# Designing a minibinder against a peroxiredoxin

The target is a thioredoxin-dependent peroxiredoxin from Isosphaeraceae, a member of an enzyme family that reduces peroxides.

Target sequence: MTRSIGRALVAAGLALAFALPASAQDEMPKVGDQAPEFTMTGSDGKDYSLSDFKGEKAVVLAWFPKAFTGGCTKQCTAYAQQGDLLKDLNVAYFTASTDTVEDNTKFAESVGADYPILSDPGGEVAKKYGVMMPDRPLAKRVTFYIDKEGIVRGIDTMIVTEDAGAETAEMLKELGLTE

Starting binder, 73 residues: QEERLSPEDRQILRLLERHYYYQDNYRRINPRRFRRRLRRLLRKLRRRGADLSGVTTEEELREFLERYYYEFL

The site on the target includes a strand and loop from R153 to D163, the acid-rich helix after it, and loops around P65 and R136. All structures and outcomes here are computed, and none has been checked by experiment.

Each design makes substitutions in the baseline, the best binder so far, and is compared with it.

## The binder's tail and helix 2

Problem: Binder Y69, in helix 4, grazes target M133 and R141, while the terminal L73 brushes G71, C72 and R141. What does Y69→Q/L73→I do to the predicted strength of the complex?

Solution: It strengthens it, and this becomes the baseline. Q69 rests against target K140. I73 nestles against target P65 and T69, and its backbone hydrogen-bonds to G71 and R141. A better-seated tail may explain the gain, though neither substitution is tested alone.

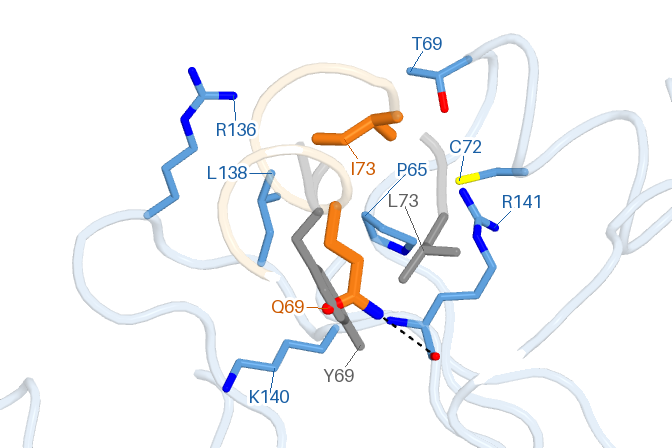
Y69→Q/L73→I near target P65, T69 and K140, with old side chains gray, new ones orange and target residues blue. Only one of the repeated predictions is pictured each time, with dashes for its possible hydrogen bonds; a bond that most other predictions lack is treated as absent in the text.

Problem: Binder Y26, in helix 2, lies against target M158 and M171, and I73 against P65 and T69. Say we engineer in Y26→N/I73→Q. Gain, loss, or no real change in predicted binding?

Solution: Loss, with no reliable placement of the binder. Both substitutions reduce nonpolar surface, but their effects cannot be separated.

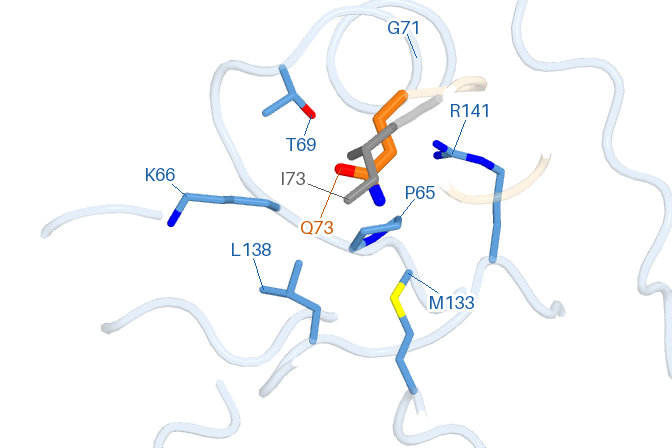
I73→Q near target P65, T69 and G71.

## Helix 1 and the flanking loops

Problem: Binder Y20, in helix 1, sits against target T157 and M158. Consider Y20→F. Does it raise, lower, or preserve predicted binding?

Solution: It lowers it, and the binding mode becomes uncertain. Only a hydroxyl is removed, and it has no evident hydrogen bond to the target, so the contacts do not explain this.

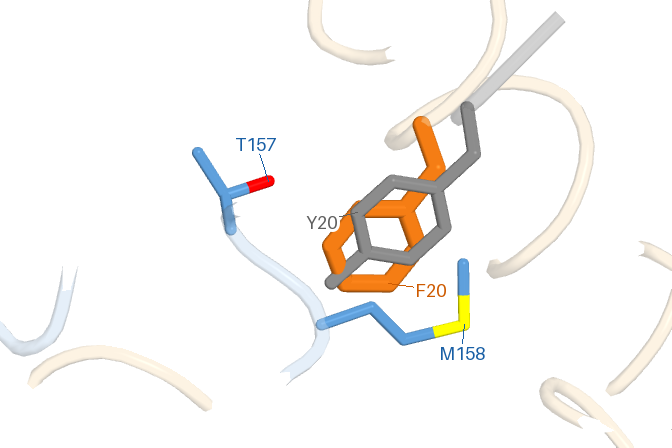
Y20→F beside target T157 and M158.

Problem: Binder Y20 and L41, the latter in helix 3, both touch target M158. Binder Y70, in helix 4, lies along target M133, D135 and R136, hydrogen-bonding to D135 and R136. Good or bad for predicted binding: Y20→Q/L41→D/Y70→H?

Solution: Very bad, with no convincing complex. A carboxylate against methionine is a plausible cause, though either tyrosine's removal could contribute.

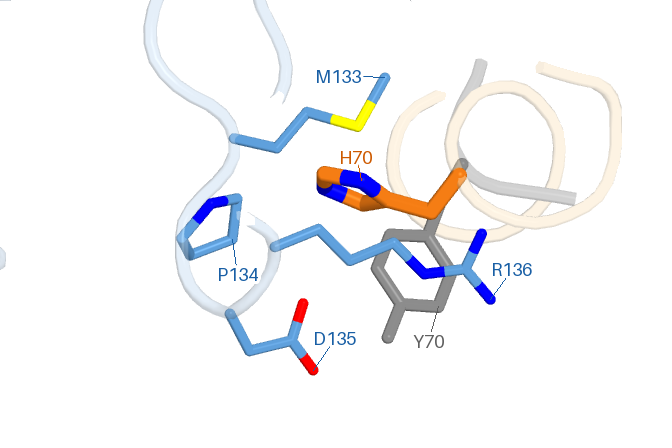
Y70→H, overlaid on the baseline pose, near target M133, D135 and R136.

Problem: Binder loop residue D24 skims target V31, I155 and D156. Binder K44, in helix 3, hydrogen-bonds to target T161, and Q69 meets K140. Which way does predicted binding move for D24→N/K44→R/Q69→N?

Solution: Downward, and the pose is left in doubt. Arginine may crowd the T161 loop, or asparagine may fall short of K140, but no single cause stands out.

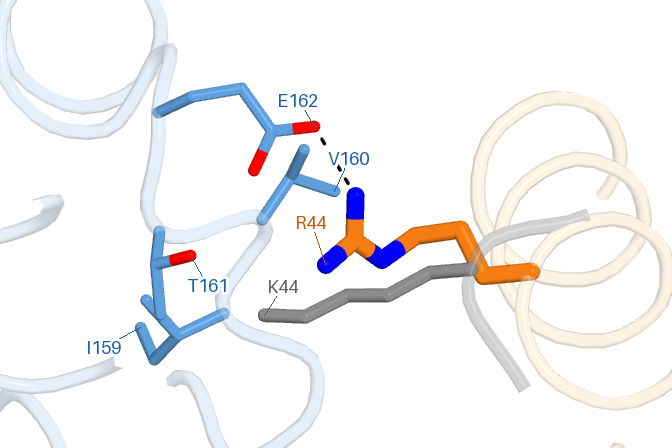
K44→R beside target I159, V160 and T161.

Problem: Binder Y20 covers target T157 and M158, and Y70 holds the R136 loop. What does Y20→V/Y70→L do to the complex's predicted strength?

Solution: It weakens it greatly, leaving no dependable pose. Both rings disappear, and leucine's side chain cannot hydrogen-bond, so either site could be responsible.

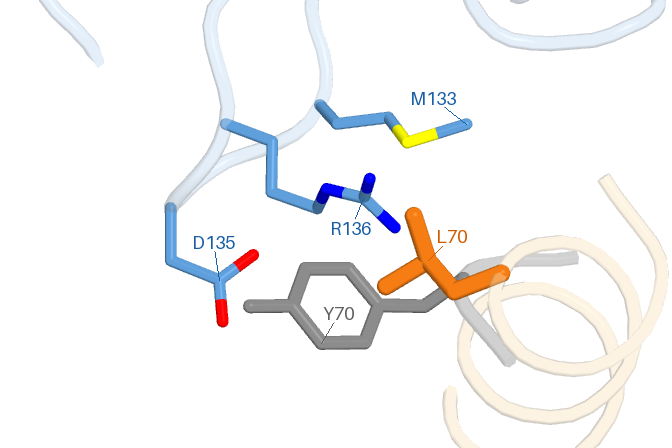
Y70→L near target M133, D135 and R136.

Problem: Say we engineer in Y20→I alone, at that same contact with target T157 and M158. Is a gain, a loss, or no real change expected?

Solution: A large loss, again without a trustworthy pose. Isoleucine fares worse than phenylalanine, suggesting that a flat ring matters here beyond simple hydrophobicity.

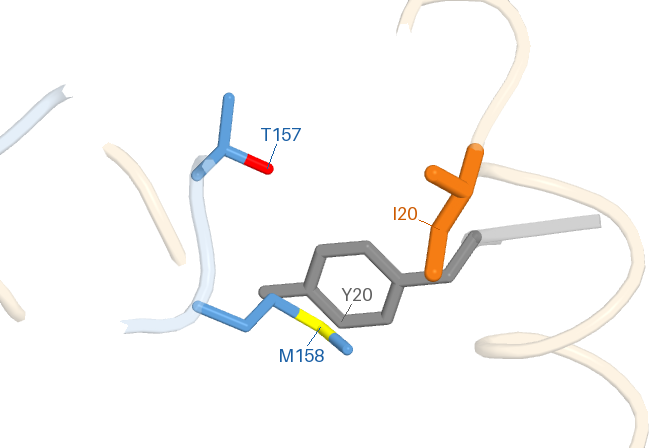
Y20→I beside target T157 and M158.

Problem: Binder Y26 touches target M158 and M171, K44 bonds to T161, and Y70 lines the R136 loop. Does Y26→V/K44→R/Y70→H raise, lower, or preserve predicted binding?

Solution: It lowers it, and the binder's position is unresolved. Smaller side chains at 26 and 70 may leave gaps. K44→R and Y70→H each recur in losing designs, but never alone.

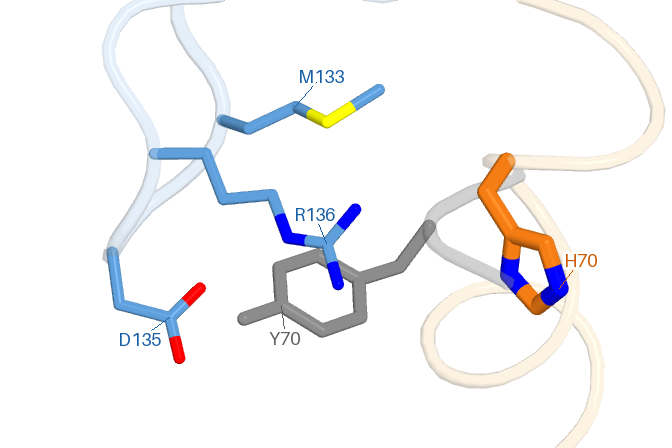
Y70→H, overlaid on the baseline pose, beside target M133, D135 and R136.

## The rim and the methionine patch

Problem: Binder Y26 contacts target M158 and M171, R48 in helix 3 sits near the like-charged target K74, and I73 meets P65 and T69. Good or bad for predicted binding: Y26→W/R48→T/I73→N?

Solution: Neither, so the baseline stays. W26 keeps target M171 and adds D156, while T48 makes no lasting contact. N73 retains the backbone bond to target G71 and hydrogen-bonds to I159 and T161. A large ring seems acceptable at 26, and the tail appears to find another hold, though gains and losses could be cancelling.

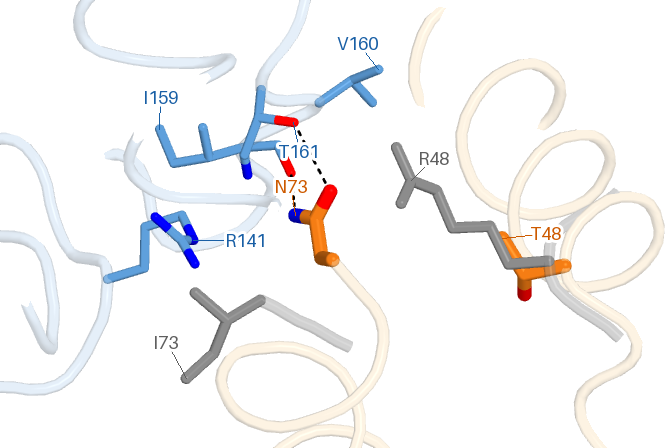
R48→T/I73→N, with the old binder overlaid on the new pose, near target I159 and T161.

Problem: Binder N25, in helix 2, now only grazes target R153 and L175, while L41 touches M158. Which way does predicted binding move for N25→H/L41→F?

Solution: Upward, giving a new baseline. H25 settles against target V31, G154 and I155, hydrogen-bonding to the I155 backbone. F41 keeps the contact with target M158. Both rings may fill space better, but the credit cannot be divided.

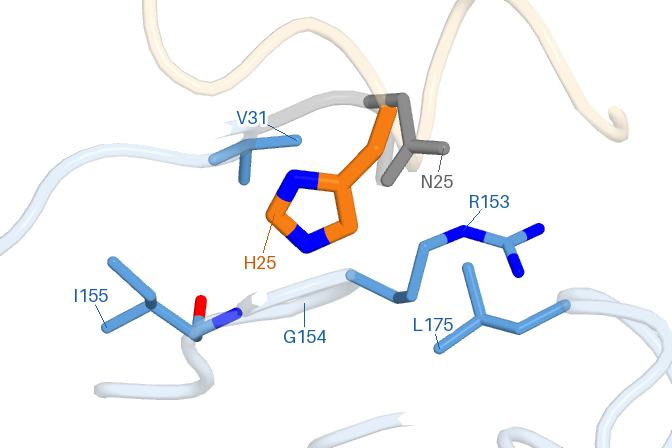
N25→H near target V31, G154 and I155.

Problem: Binder Q23, in helix 1, makes glancing contact with target T157. What does Q23→D do to the complex's predicted strength?

Solution: It weakens it sharply, and no credible pose emerges. So light a contact hardly explains this. The new negative charge may be repelled by target D156, especially with binder D24 next door.

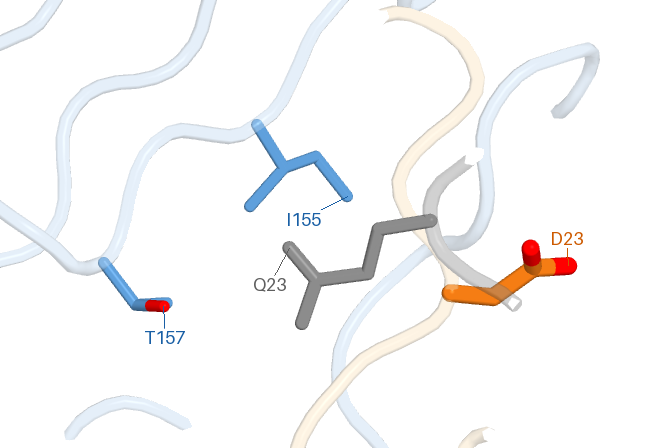
Q23→D near target I155 and T157.

Problem: In the binder's tail, F72 brushes target R141, while I73 touches P65 and T69 and makes backbone bonds to T69, G71 and C72. Say we engineer in F72→Y/I73→V. Gain, loss, or no real change in predicted binding?

Solution: No real change, and the baseline stands. Y72 remains marginal. V73 loses the backbone bonds but still meets target P65 and T69, so a smaller branched side chain apparently suffices.

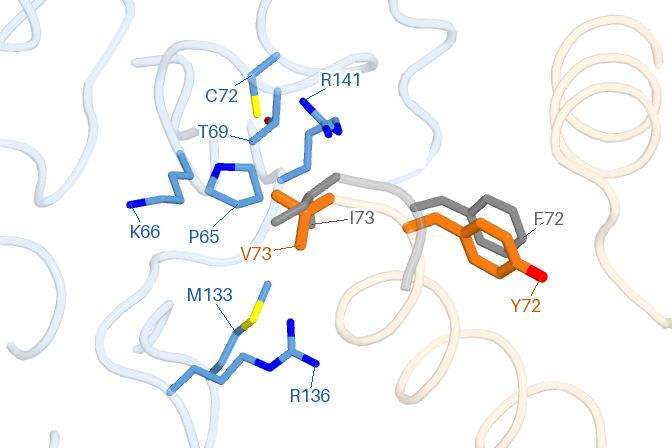
F72→Y/I73→V near target P65, T69 and R141.

Problem: Binder F41 rests on target M158. Consider F41→K. Does it raise, lower, or preserve predicted binding?

Solution: It lowers it drastically, with no well-defined complex. Lysine probably brings a charge into a nonpolar patch, which also fits the poor showing of the design carrying D41.

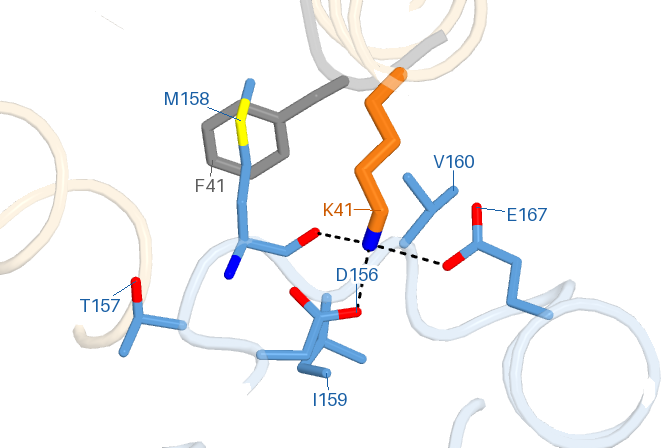
F41→K near target M158, I159 and V160.

Problem: Binder H25 lies against target V31, G154 and I155, and R33, in helix 3, forms salt bridges with target E170 and E174. Good or bad for predicted binding: H25→R/R33→Q?

Solution: Bad. R25 keeps its hold on target I155 but loses V31 and G154. Q33 hydrogen-bonds to target E174 but, being neutral, cannot form salt bridges. Either loss could account for the decline.

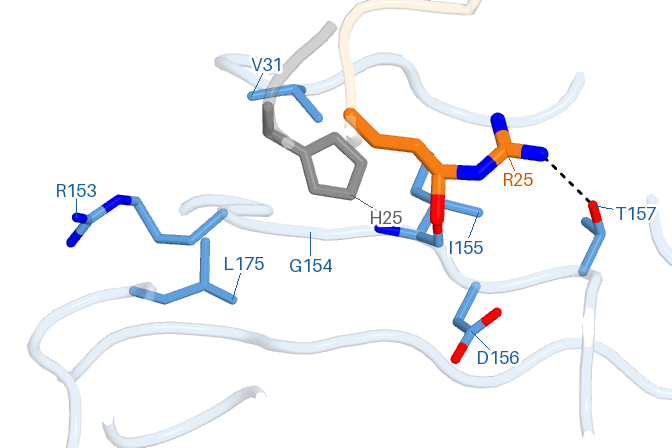
H25→R near target V31, G154 and I155.

## Helix 3 and its neighbours

Problem: In the current baseline, binder K44 leans against target V160. Which way does predicted binding move for K44→Q?

Solution: Strongly upward, and this becomes the baseline. Q44 hydrogen-bonds to the backbone of target I159 and T161 and to the T161 side chain, while binder F41 gains contact with V160. An amide both donates and accepts hydrogen bonds, which likely suits this loop better than lysine or arginine, whose side chains only donate.

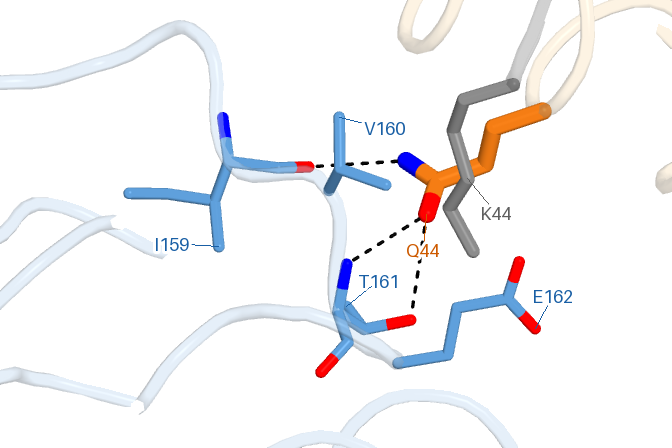
K44→Q beside target I159, V160 and T161.

Problem: Binder Y20 touches target M158. In helix 3, binder R37 forms salt bridges with target D156 and E167 and bonds to the M158 backbone, while L45 has no steady contact. What does Y20→F/R37→L/L45→M do to the complex's predicted strength?

Solution: It strengthens it, and all three are kept. F20 stays against target M158, L37 fits against M158, V160 and E167, and M45 remains uninvolved. Binder R27 and R33 pick up salt bridges with target D156 and E167, respectively. Leucine may complete the nonpolar patch while its neighbours handle the charges, though it is not tested alone. Y20→F lost on its own earlier, so its effect may depend on context or be outweighed here.

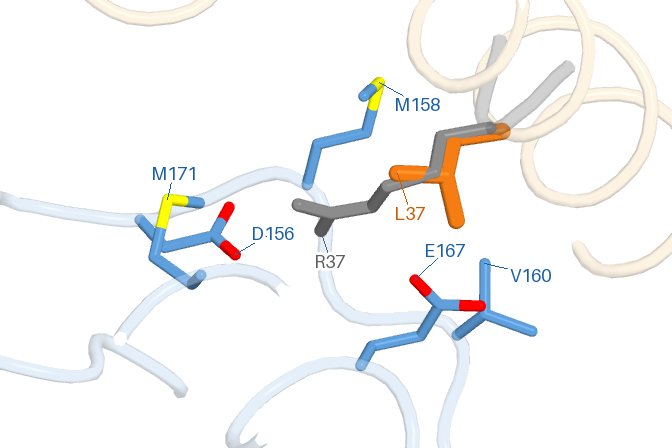
R37→L among target D156, M158, V160 and E167.

Problem: Binder R28, in helix 2, has no lasting target contact, and loop residue N30 grazes target E174. Say we engineer in R28→N/N30→S. Gain, loss, or no real change in predicted binding?

Solution: No real change, so neither is kept. N28 hydrogen-bonds to the target R153 backbone and S30 to E174, but binder R27 loses its salt bridge with D156. Exposed hydrogen bonds compete with water and may add little.

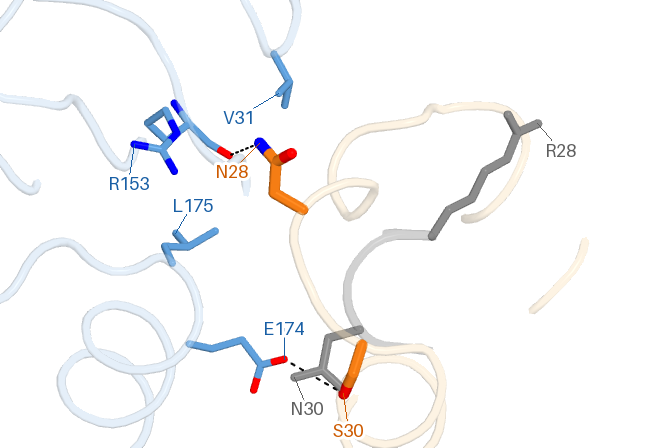
R28→N/N30→S, with the old binder overlaid on the new pose, near target R153 and E174.

## What this target wants

The best design carries Y20→F/N25→H/R37→L/L41→F/K44→Q/L45→M/Y69→Q/L73→I. It has a confidently modelled interface and is predicted to bind far better than the starting binder.

Final binder: QEERLSPEDRQILRLLERHFYYQDHYRRINPRRFRRLLRRFLRQMRRRGADLSGVTTEEELREFLERYQYEFI

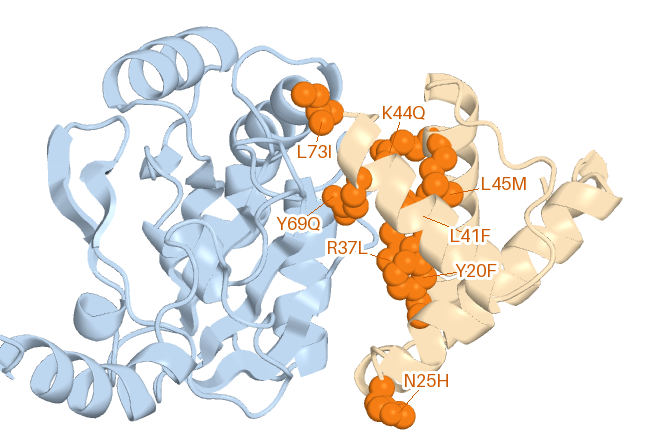
The final complex, with the target pale blue, the binder pale orange and side chains that differ from the start as orange spheres.

The predictions favor a nonpolar cluster around target M158, built from binder F20, F34, L37, L38 and F41. Position 20 does best with an aromatic ring, and 41 with an uncharged, hydrophobic side chain. Beside this cluster, the clearest single gain comes from glutamine at binder position 44, bonding to the target's I159–T161 loop.

Further out, they favor a large aromatic at binder 26 against target M171 and tyrosine at 70 along the R136 loop, though both are tested only in combination. Isoleucine or valine at 73 fits target P65 and T69. Binder arginines at 27, 33 and 40 pair with the target's surrounding acids.

The predictions argue against charge at binder 41, aspartate at 23 and branched aliphatic residues at 20, and, more tentatively, against shrinking the rings at 26 and 70.